The target was bacilliredoxin BC_4151, a small bacterial protein of the thioredoxin-like family. The site combined its largely hydrophobic N-terminal segment with neighbouring loops and several basic side chains on nearby helices. The binder, an 80-residue minibinder, faced this surface with its second and third helices.

Target sequence: MINFNFFMNDVVRQAREEIVSAGYTELTTPEAVEEAFKRNGTTLVMVNSVCGCAGGIARPAAAHSVHYDKRPNHLVTVFAGQDKEATARAREYFEGYPPSSPSFALLKDGKIVTMVERHEIEGHEPMQVIAKLQSYFEENCEEL

Starting binder: SLQYYKERAERMEKAFDYIIARLSGEARKNLEDAKNQFLDYKSKVDGVDEDDFTDDDEDNLDFQMSMFSLVLPKFYKLLQ

Predicted structure:
């Protein structure tokens, strides 16, 4: 028998575990977002979601794109629809971009450089999203 | 857009009603409870002009619709 409330909680739990296991730090409060985004260097922000393209494409791409010589100094995530205040705060830094989830935002010294938006994720293959992320890492990140 | 979510919500409501009408017992009760949660979010969207539709509203609606898109096929399989 399917219990919908248990199902929803389990989907959210698994989505959090997947992204954390890939090396991303969850930012669950606006204060955590502010602390993370004031860091020097490059920060990749994964905007997590429960939607099918997040699970099938965005989270796999988040996990695999960082296996690259040039990669962000910091990996963080906010969860759209779950950690609402943190997500809203993060989006204030994504100047010039409409809200998008799932998505990736690349910041450099606390300033938005580019995003990979939902429309660049949904309907694409994970390898295409990985390649796009890695092209931005080449342009903006240092070898670590 | 808001119109996209309104149209999607209408199709989803029809899917709920189709499946519920053909279920019985605890499965029907569980899906009715889920439909009530879905209708709560739909009513927020139906009561808002596009000019008043916030990013938070969109995130909430997308979250609920995503969850229902994952669960409805499981209930549909009970009919087959």
């Amino acid at each position: 028998m399917i219990n919908f409330n248990f199902f929803m909680n389990d989907v959210v739990r698994q989505a959090r575990e997947e992204i954390v296991s890939a090396g991303y730090t969850e930012l669950t409060t606006p204060e955590a977002v502010e602390e993370a985004f004031k860091r020097n260097g490059t920060t990749l922000v994964m905007v997590n979601s429960v939607c099918g393209c997040a699970g099938g494409i965005a989270r796999p791409a988040a996990a695999h794109s960082v296996h690259y010589d040039k990669r962000p100094n910091h990996l963080v995530t906010v969860f759209a629809g779950q950690d609402k205040e943190a997500t809203a705060r993060a989006r204030e830094y994504f100047e010039g971009y409409p809200p998008s989830s799932p998505s990736f935002a690349l910041l450099k010294d606390g300033k938005i450089v580019t995003m990979v938006e939902r429309h660049e994720i949904e309907g694409h293959e994970p390898m295409q999203v990985i390649a796009k992320l890695q092209s931005y890492f080449e342009e903006n990140c240092e070898e670590l | 857009s808001l119109q996209y979510y309104k149209e999607r919500a209408e199709r989803m409501e029809k899917a709920f009603d189709y499946i519920i009408a053909r279920l019985s017992g605890e499965a029907r009760k569980n899906l009715e409870d889920a439909k009530n949660q879905f209708l709560d979010y739909k009513s927020k969207v139906d009561g808002v002009d596009e000019d008043d539709f916030t990013d938070d509203d969109e995130d909430n609606l997308d979250f609920q619709m995503s969850m229902f898109s994952l669960v409805l096929p499981k209930f549909y399989k009970l009919l087959q």

All structures and outcomes here were computed, and none was checked by experiment. Each step mutated the baseline, meaning the best design up to that point, and was compared with it. Residues belong to the binder unless marked as the target's.

## Step 1: A34P+E50D+V71A

A34 rested on target F4, V71 touched target F4 and F7, and loop residue E50 had no regular partner. The combination was predicted to weaken binding and was dropped. The variant could not be placed reliably. Proline may have distorted helix 2, or alanine left a gap beside the aromatic rings.

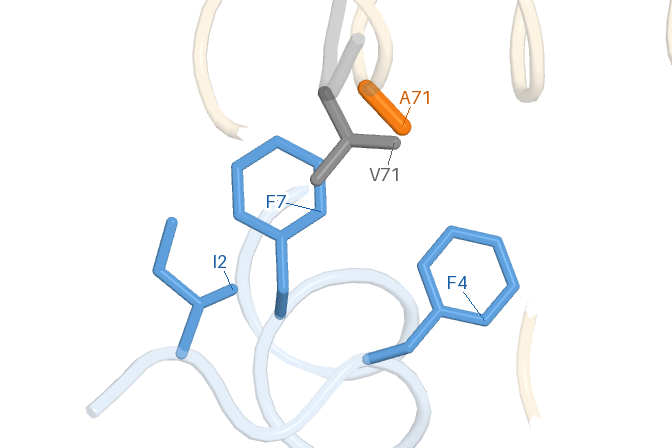
V71A, overlaid on the baseline pose, is shown with the old side chain in gray, the new one in orange and target I2, F4 and F7 in blue. In every panel, a dashed line is a polar contact in that particular model; only those that persist from model to model count as bonds in the text.

## Step 2: D62W

D62 in helix 3 formed a salt bridge with target R118. Tryptophan gave a predicted loss, so aspartate stayed. No dependable complex emerged, plausibly because a bulky, neutral ring cannot supply the charge pairing.

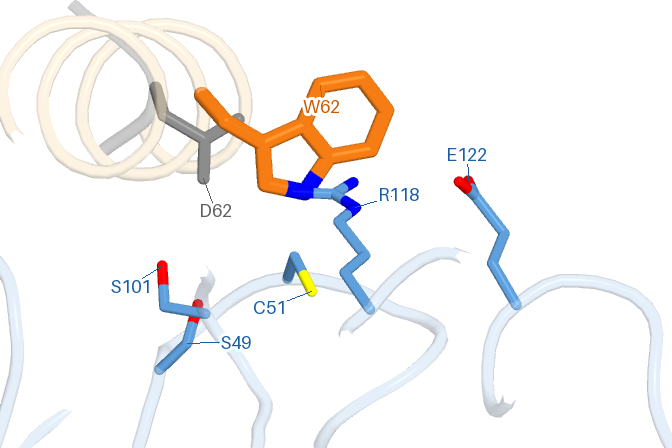
D62W is overlaid on the baseline pose near target C51, R118 and E122.

## Step 3: A27M+D59N+F63L

A27 touched target M1, D59 paired with target R91, and F63 lay against target V12, V50 and Q82. Predicted binding was weaker, and the set was discarded. The binder's placement was uncertain, and the lost charge, the lost ring or the added methionine could each have contributed.

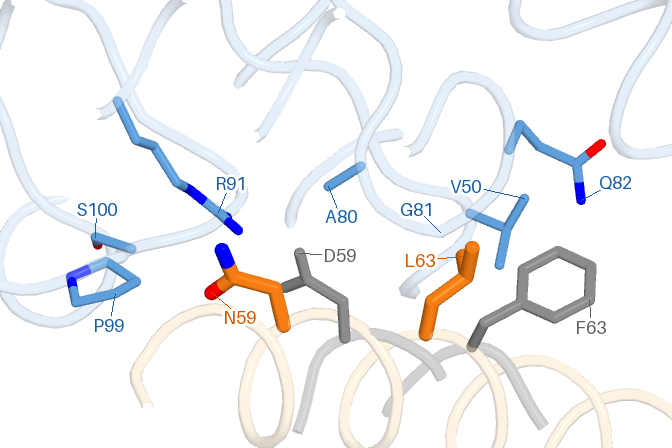
D59N and F63L are superimposed on the baseline pose beside target V50, Q82 and R91.

## Step 4: D55A

D55 in helix 3 sat against target P99, a loop residue. Alanine was predicted to strengthen binding greatly and entered the baseline. A55 kept the proline contact, while D59 gained one with target A80 and M67 with target F4. A methyl group probably suited the nonpolar proline ring better than a carboxylate, which is costly to shield from water.

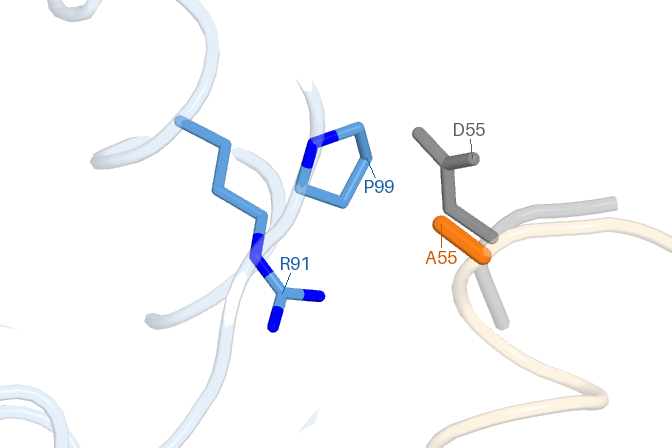
D55A is shown with target R91 and P99.

## Step 5: F75S

F75, late in helix 3, covered target I2. Serine brought a large predicted loss and was rejected. The model settled on no clear arrangement; a small polar side chain presumably left the isoleucine without hydrophobic cover.

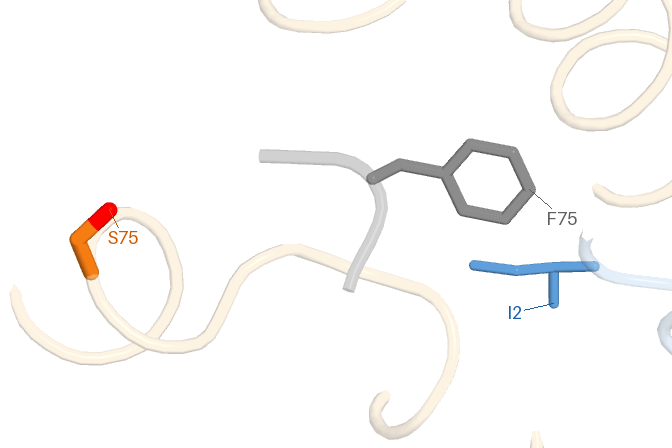
F75S is laid over the baseline pose next to target I2.

## Step 6: V71L

V71 contacted target F4 and F7. Leucine was predicted to be neutral, and valine was retained. L71 reached both rings, but E26, A34 and D59 lost their contacts with target M1, F4 and A80, respectively. The position apparently tolerated a slightly larger aliphatic group without profiting from it.

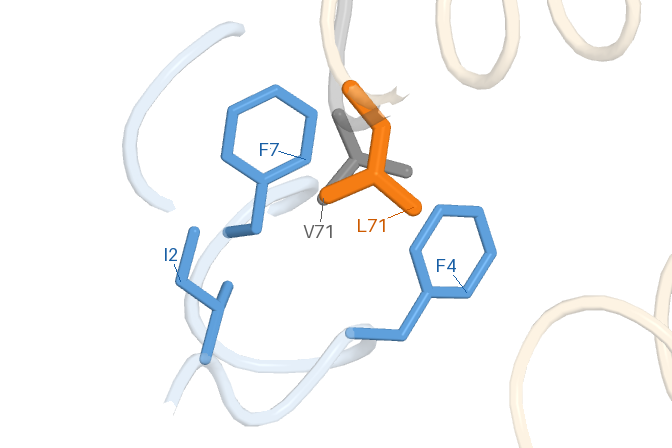
V71L appears beside target I2, F4 and F7.

## Step 7: D59T

D59 touched target A80 and formed a salt bridge with target R91. With threonine, predicted binding was much weaker, and the baseline stood. No reliable pose was found. This single mutation suggested that the charge mattered, although a β-branched residue may also have strained the helix.

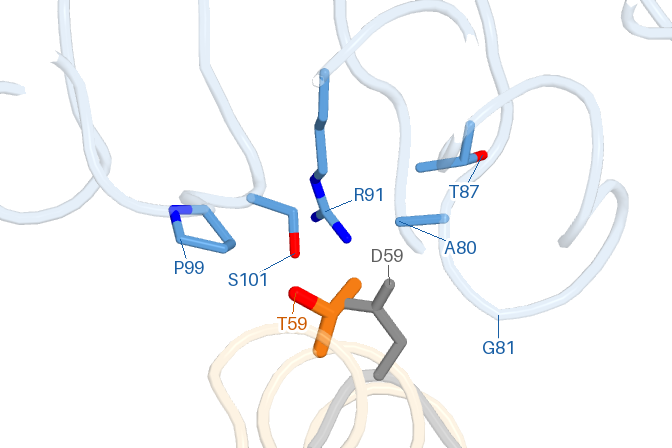
D59T is overlaid on the baseline pose near target A80, T87 and R91.

## Step 8: Y4S

Y4 in helix 1 only grazed target R118. Serine left predicted binding essentially unchanged and was not adopted. S4 made no consistent target contact, so the tyrosine had probably contributed little to the interface.

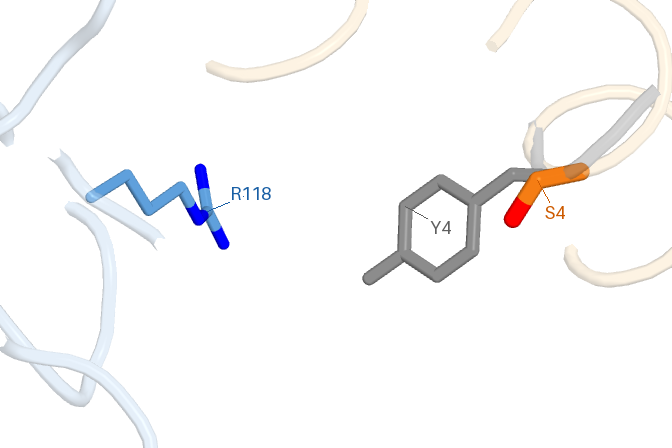
Y4S is shown with target R118.

## Step 9: D59S+F63V+F75M

D59 engaged target A80 and R91, F63 met target V12, V50 and Q82, and F75 touched target I2. The trio was predicted to be strongly deleterious and was set aside. The complex was poorly defined, perhaps because a salt bridge and two aromatic side chains vanished together.

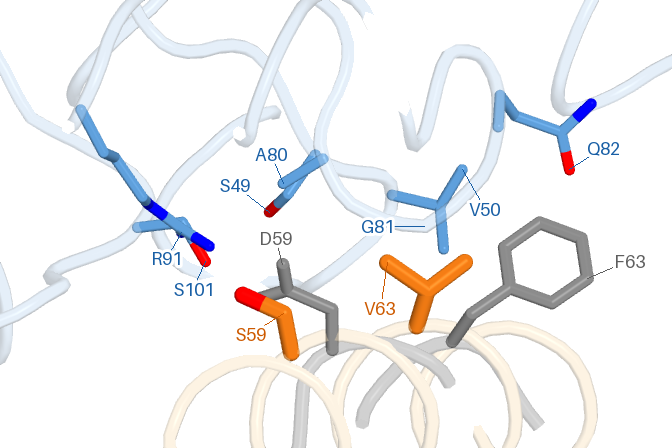
F63V and D59S are superimposed on the baseline pose near target V50, Q82 and R91.

## Step 10: F63V+F68S+K74H

Along helix 3, F63 lay on target V12, V50 and Q82, F68 on target F4, and K74 on target I2 and F7. A large predicted loss followed, leaving the baseline unchanged. No trustworthy placement resulted. Shorter side chains likely thinned the hydrophobic packing, though no one mutation could be blamed.

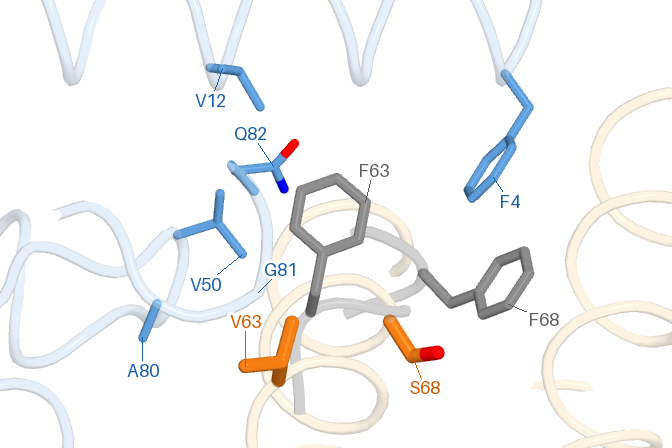
F63V and F68S are shown with target F4, V12, V50 and Q82.

## Step 11: L70W

L70 nestled against F7 and V11 of the target's N-terminal helix. Tryptophan was predicted to weaken binding sharply and was not kept. Its contacts could not be assigned, but the indole ring may have been too large for the space.

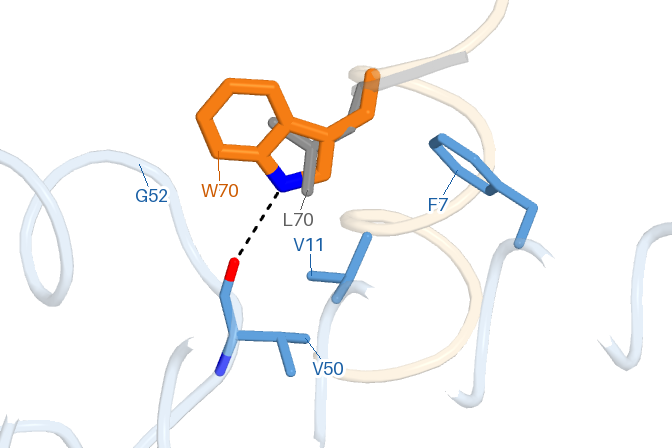
L70W appears with target F7, V11 and V50.

## Step 12: F75I

F75 had target I2 as its packing partner. Predicted binding was far weaker with isoleucine, so phenylalanine remained. Yet I75 touched target I2, F4 and F7, while F63 gained target G81 and V71 gained target M8. Meanwhile, Q37 and M67 stopped packing against target F4, and D59 left target A80. The interface may have shifted unfavorably, but the contacts alone did not explain so large a loss.

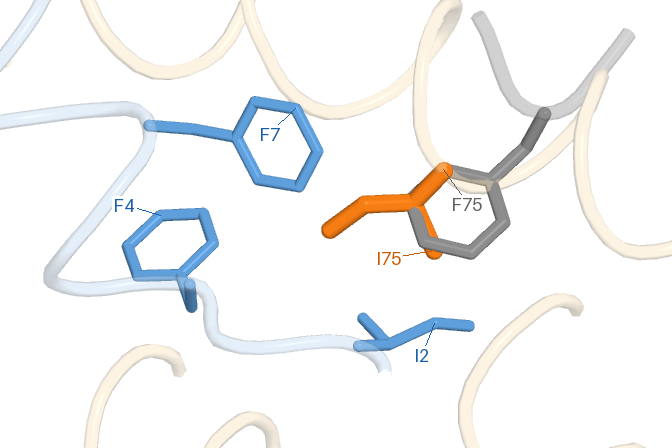
F75I is shown beside target I2, F4 and F7.

## Step 13: A27E+N30A+D62E

In this baseline, A27 had no stable partner, N30 brushed target M1 and I2, and D62 paired with target R118. The mutations were predicted to be deleterious together and were dropped. E62 preserved the salt bridge, A30 still skimmed target I2, and E27 found no partner, while E26 lost target M1. These small changes did not reveal a clear cause.

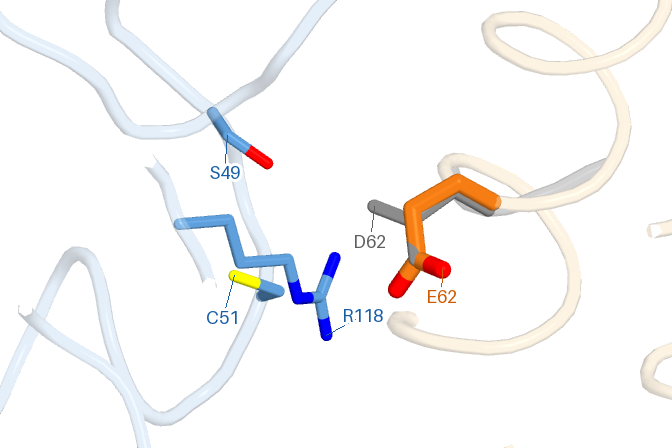
D62E is shown with target S49, C51 and R118.

## Step 14: L70V

L70 sat between target F7 and V11. Valine produced a large predicted loss, and leucine stayed. The variant had no convincing pose. Since both a larger and a smaller hydrophobic residue fared badly, this position seemed to depend on leucine's length and shape.

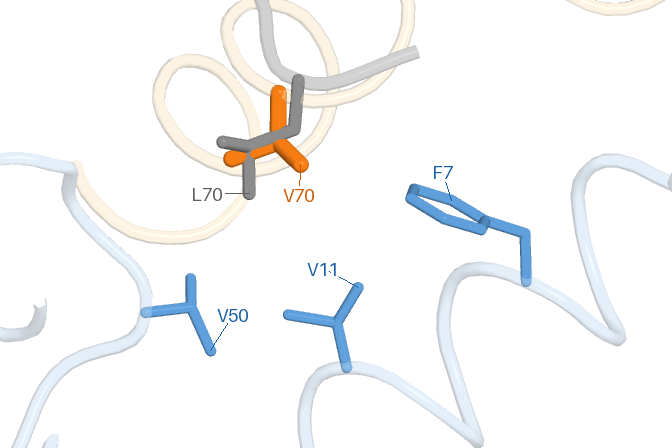
L70V appears beside target F7, V11 and V50.

## Step 15: Q64Y

Q64 in helix 3 made no lasting contact with the target. Tyrosine gave a large predicted gain and was carried forward. Y64 packed against target M8, while D59 lost its contact with target A80. Methionine associates readily with aromatic rings, so the tyrosine probably extended the hydrophobic interface from a previously unused position.

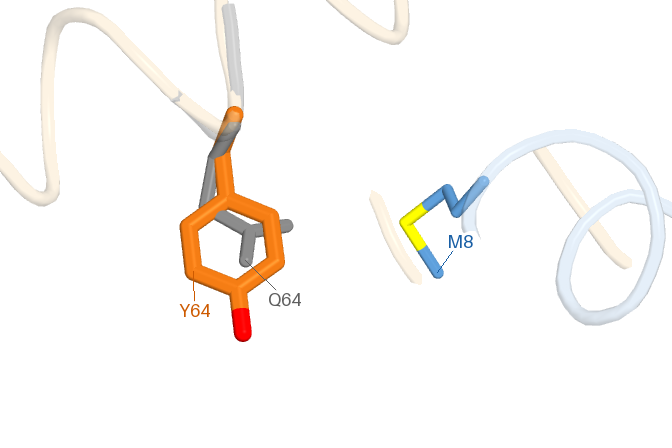
Q64Y is shown with target M8.

## Step 16: M12Q+D56L+M65A

M12 in helix 1 and M65 in helix 3 had no regular target partners, and D56 lightly touched target K84. The set was predicted to be beneficial and joined the baseline. L56 now lay against target K84, and L70 firmed up its contact with target V11; Q12 and A65 remained unengaged. Leucine may have suited the lysine's aliphatic stem, but its contribution was not isolated.

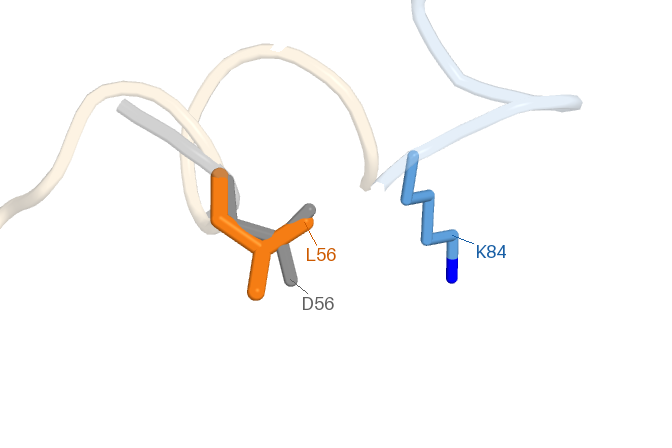
D56L appears next to target K84.

## Step 17: F63L

F63 bridged target V12 in the N-terminal helix and target V50 and Q82 in the loops. Leucine alone was predicted to weaken binding greatly and was rejected. The binder could no longer be positioned with confidence, suggesting that spanning these residues required the broad, flat ring.

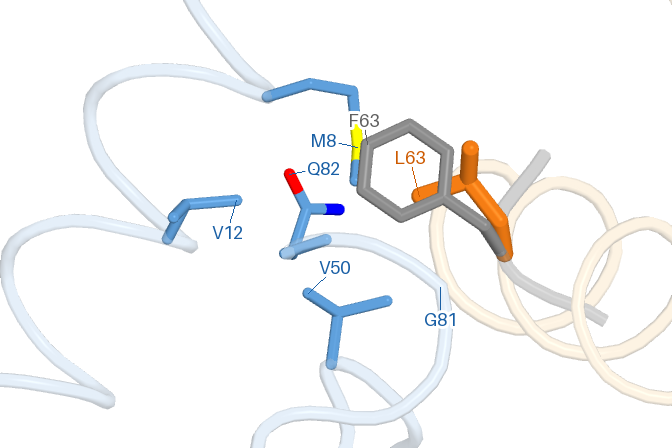
F63L is shown with target V12, V50 and Q82.

## The resulting design

The best design overall came from step 16 and carried M12Q+D55A+D56L+Q64Y+M65A. Its predicted binding was far stronger than that of the starting binder, and its interface was modelled with confidence.

Final binder: SLQYYKERAERQEKAFDYIIARLSGEARKNLEDAKNQFLDYKSKVDGVDEDDFTALDEDNLDFYASMFSLVLPKFYKLLQ

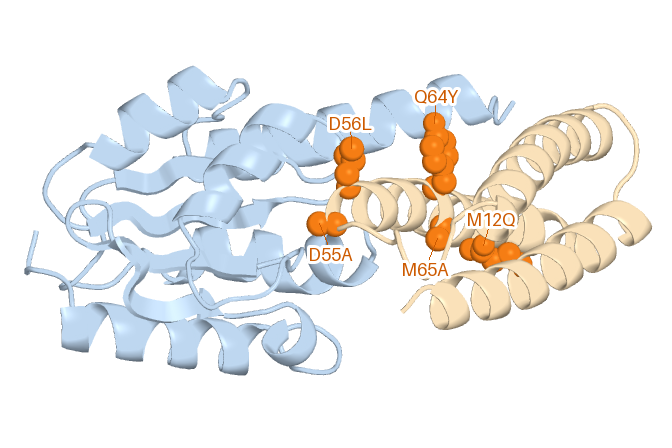
The whole final complex is shown with the target in pale blue, the binder in pale orange and the side chains that differ from the start as orange spheres.

## What the predictions favored

Helix 3 carried most of the modelled interface. The predictions favored phenylalanine at 63 against target V12, V50 and Q82, leucine at 70 against target F7 and V11, and phenylalanine at 75 against target I2. Position 71 accepted valine or leucine. S66, M67, F68 and K74 completed the packing, with N30, A34 and Q37 from helix 2, though none was varied alone.

Among the polar contacts, the predictions favored keeping aspartates at 59 and 62, opposite target R91 and R118; N60, never mutated, hydrogen-bonded to target K84. The large predicted gains came from a small nonpolar residue at 55 beside target P99 and an aromatic one at 64 beside target M8. Leucine at 56 was supported only as part of a combination.

The changes to avoid, by these predictions, were removing either salt bridge, resizing L70, and replacing the rings at 63 or 75 with smaller side chains, even hydrophobic ones.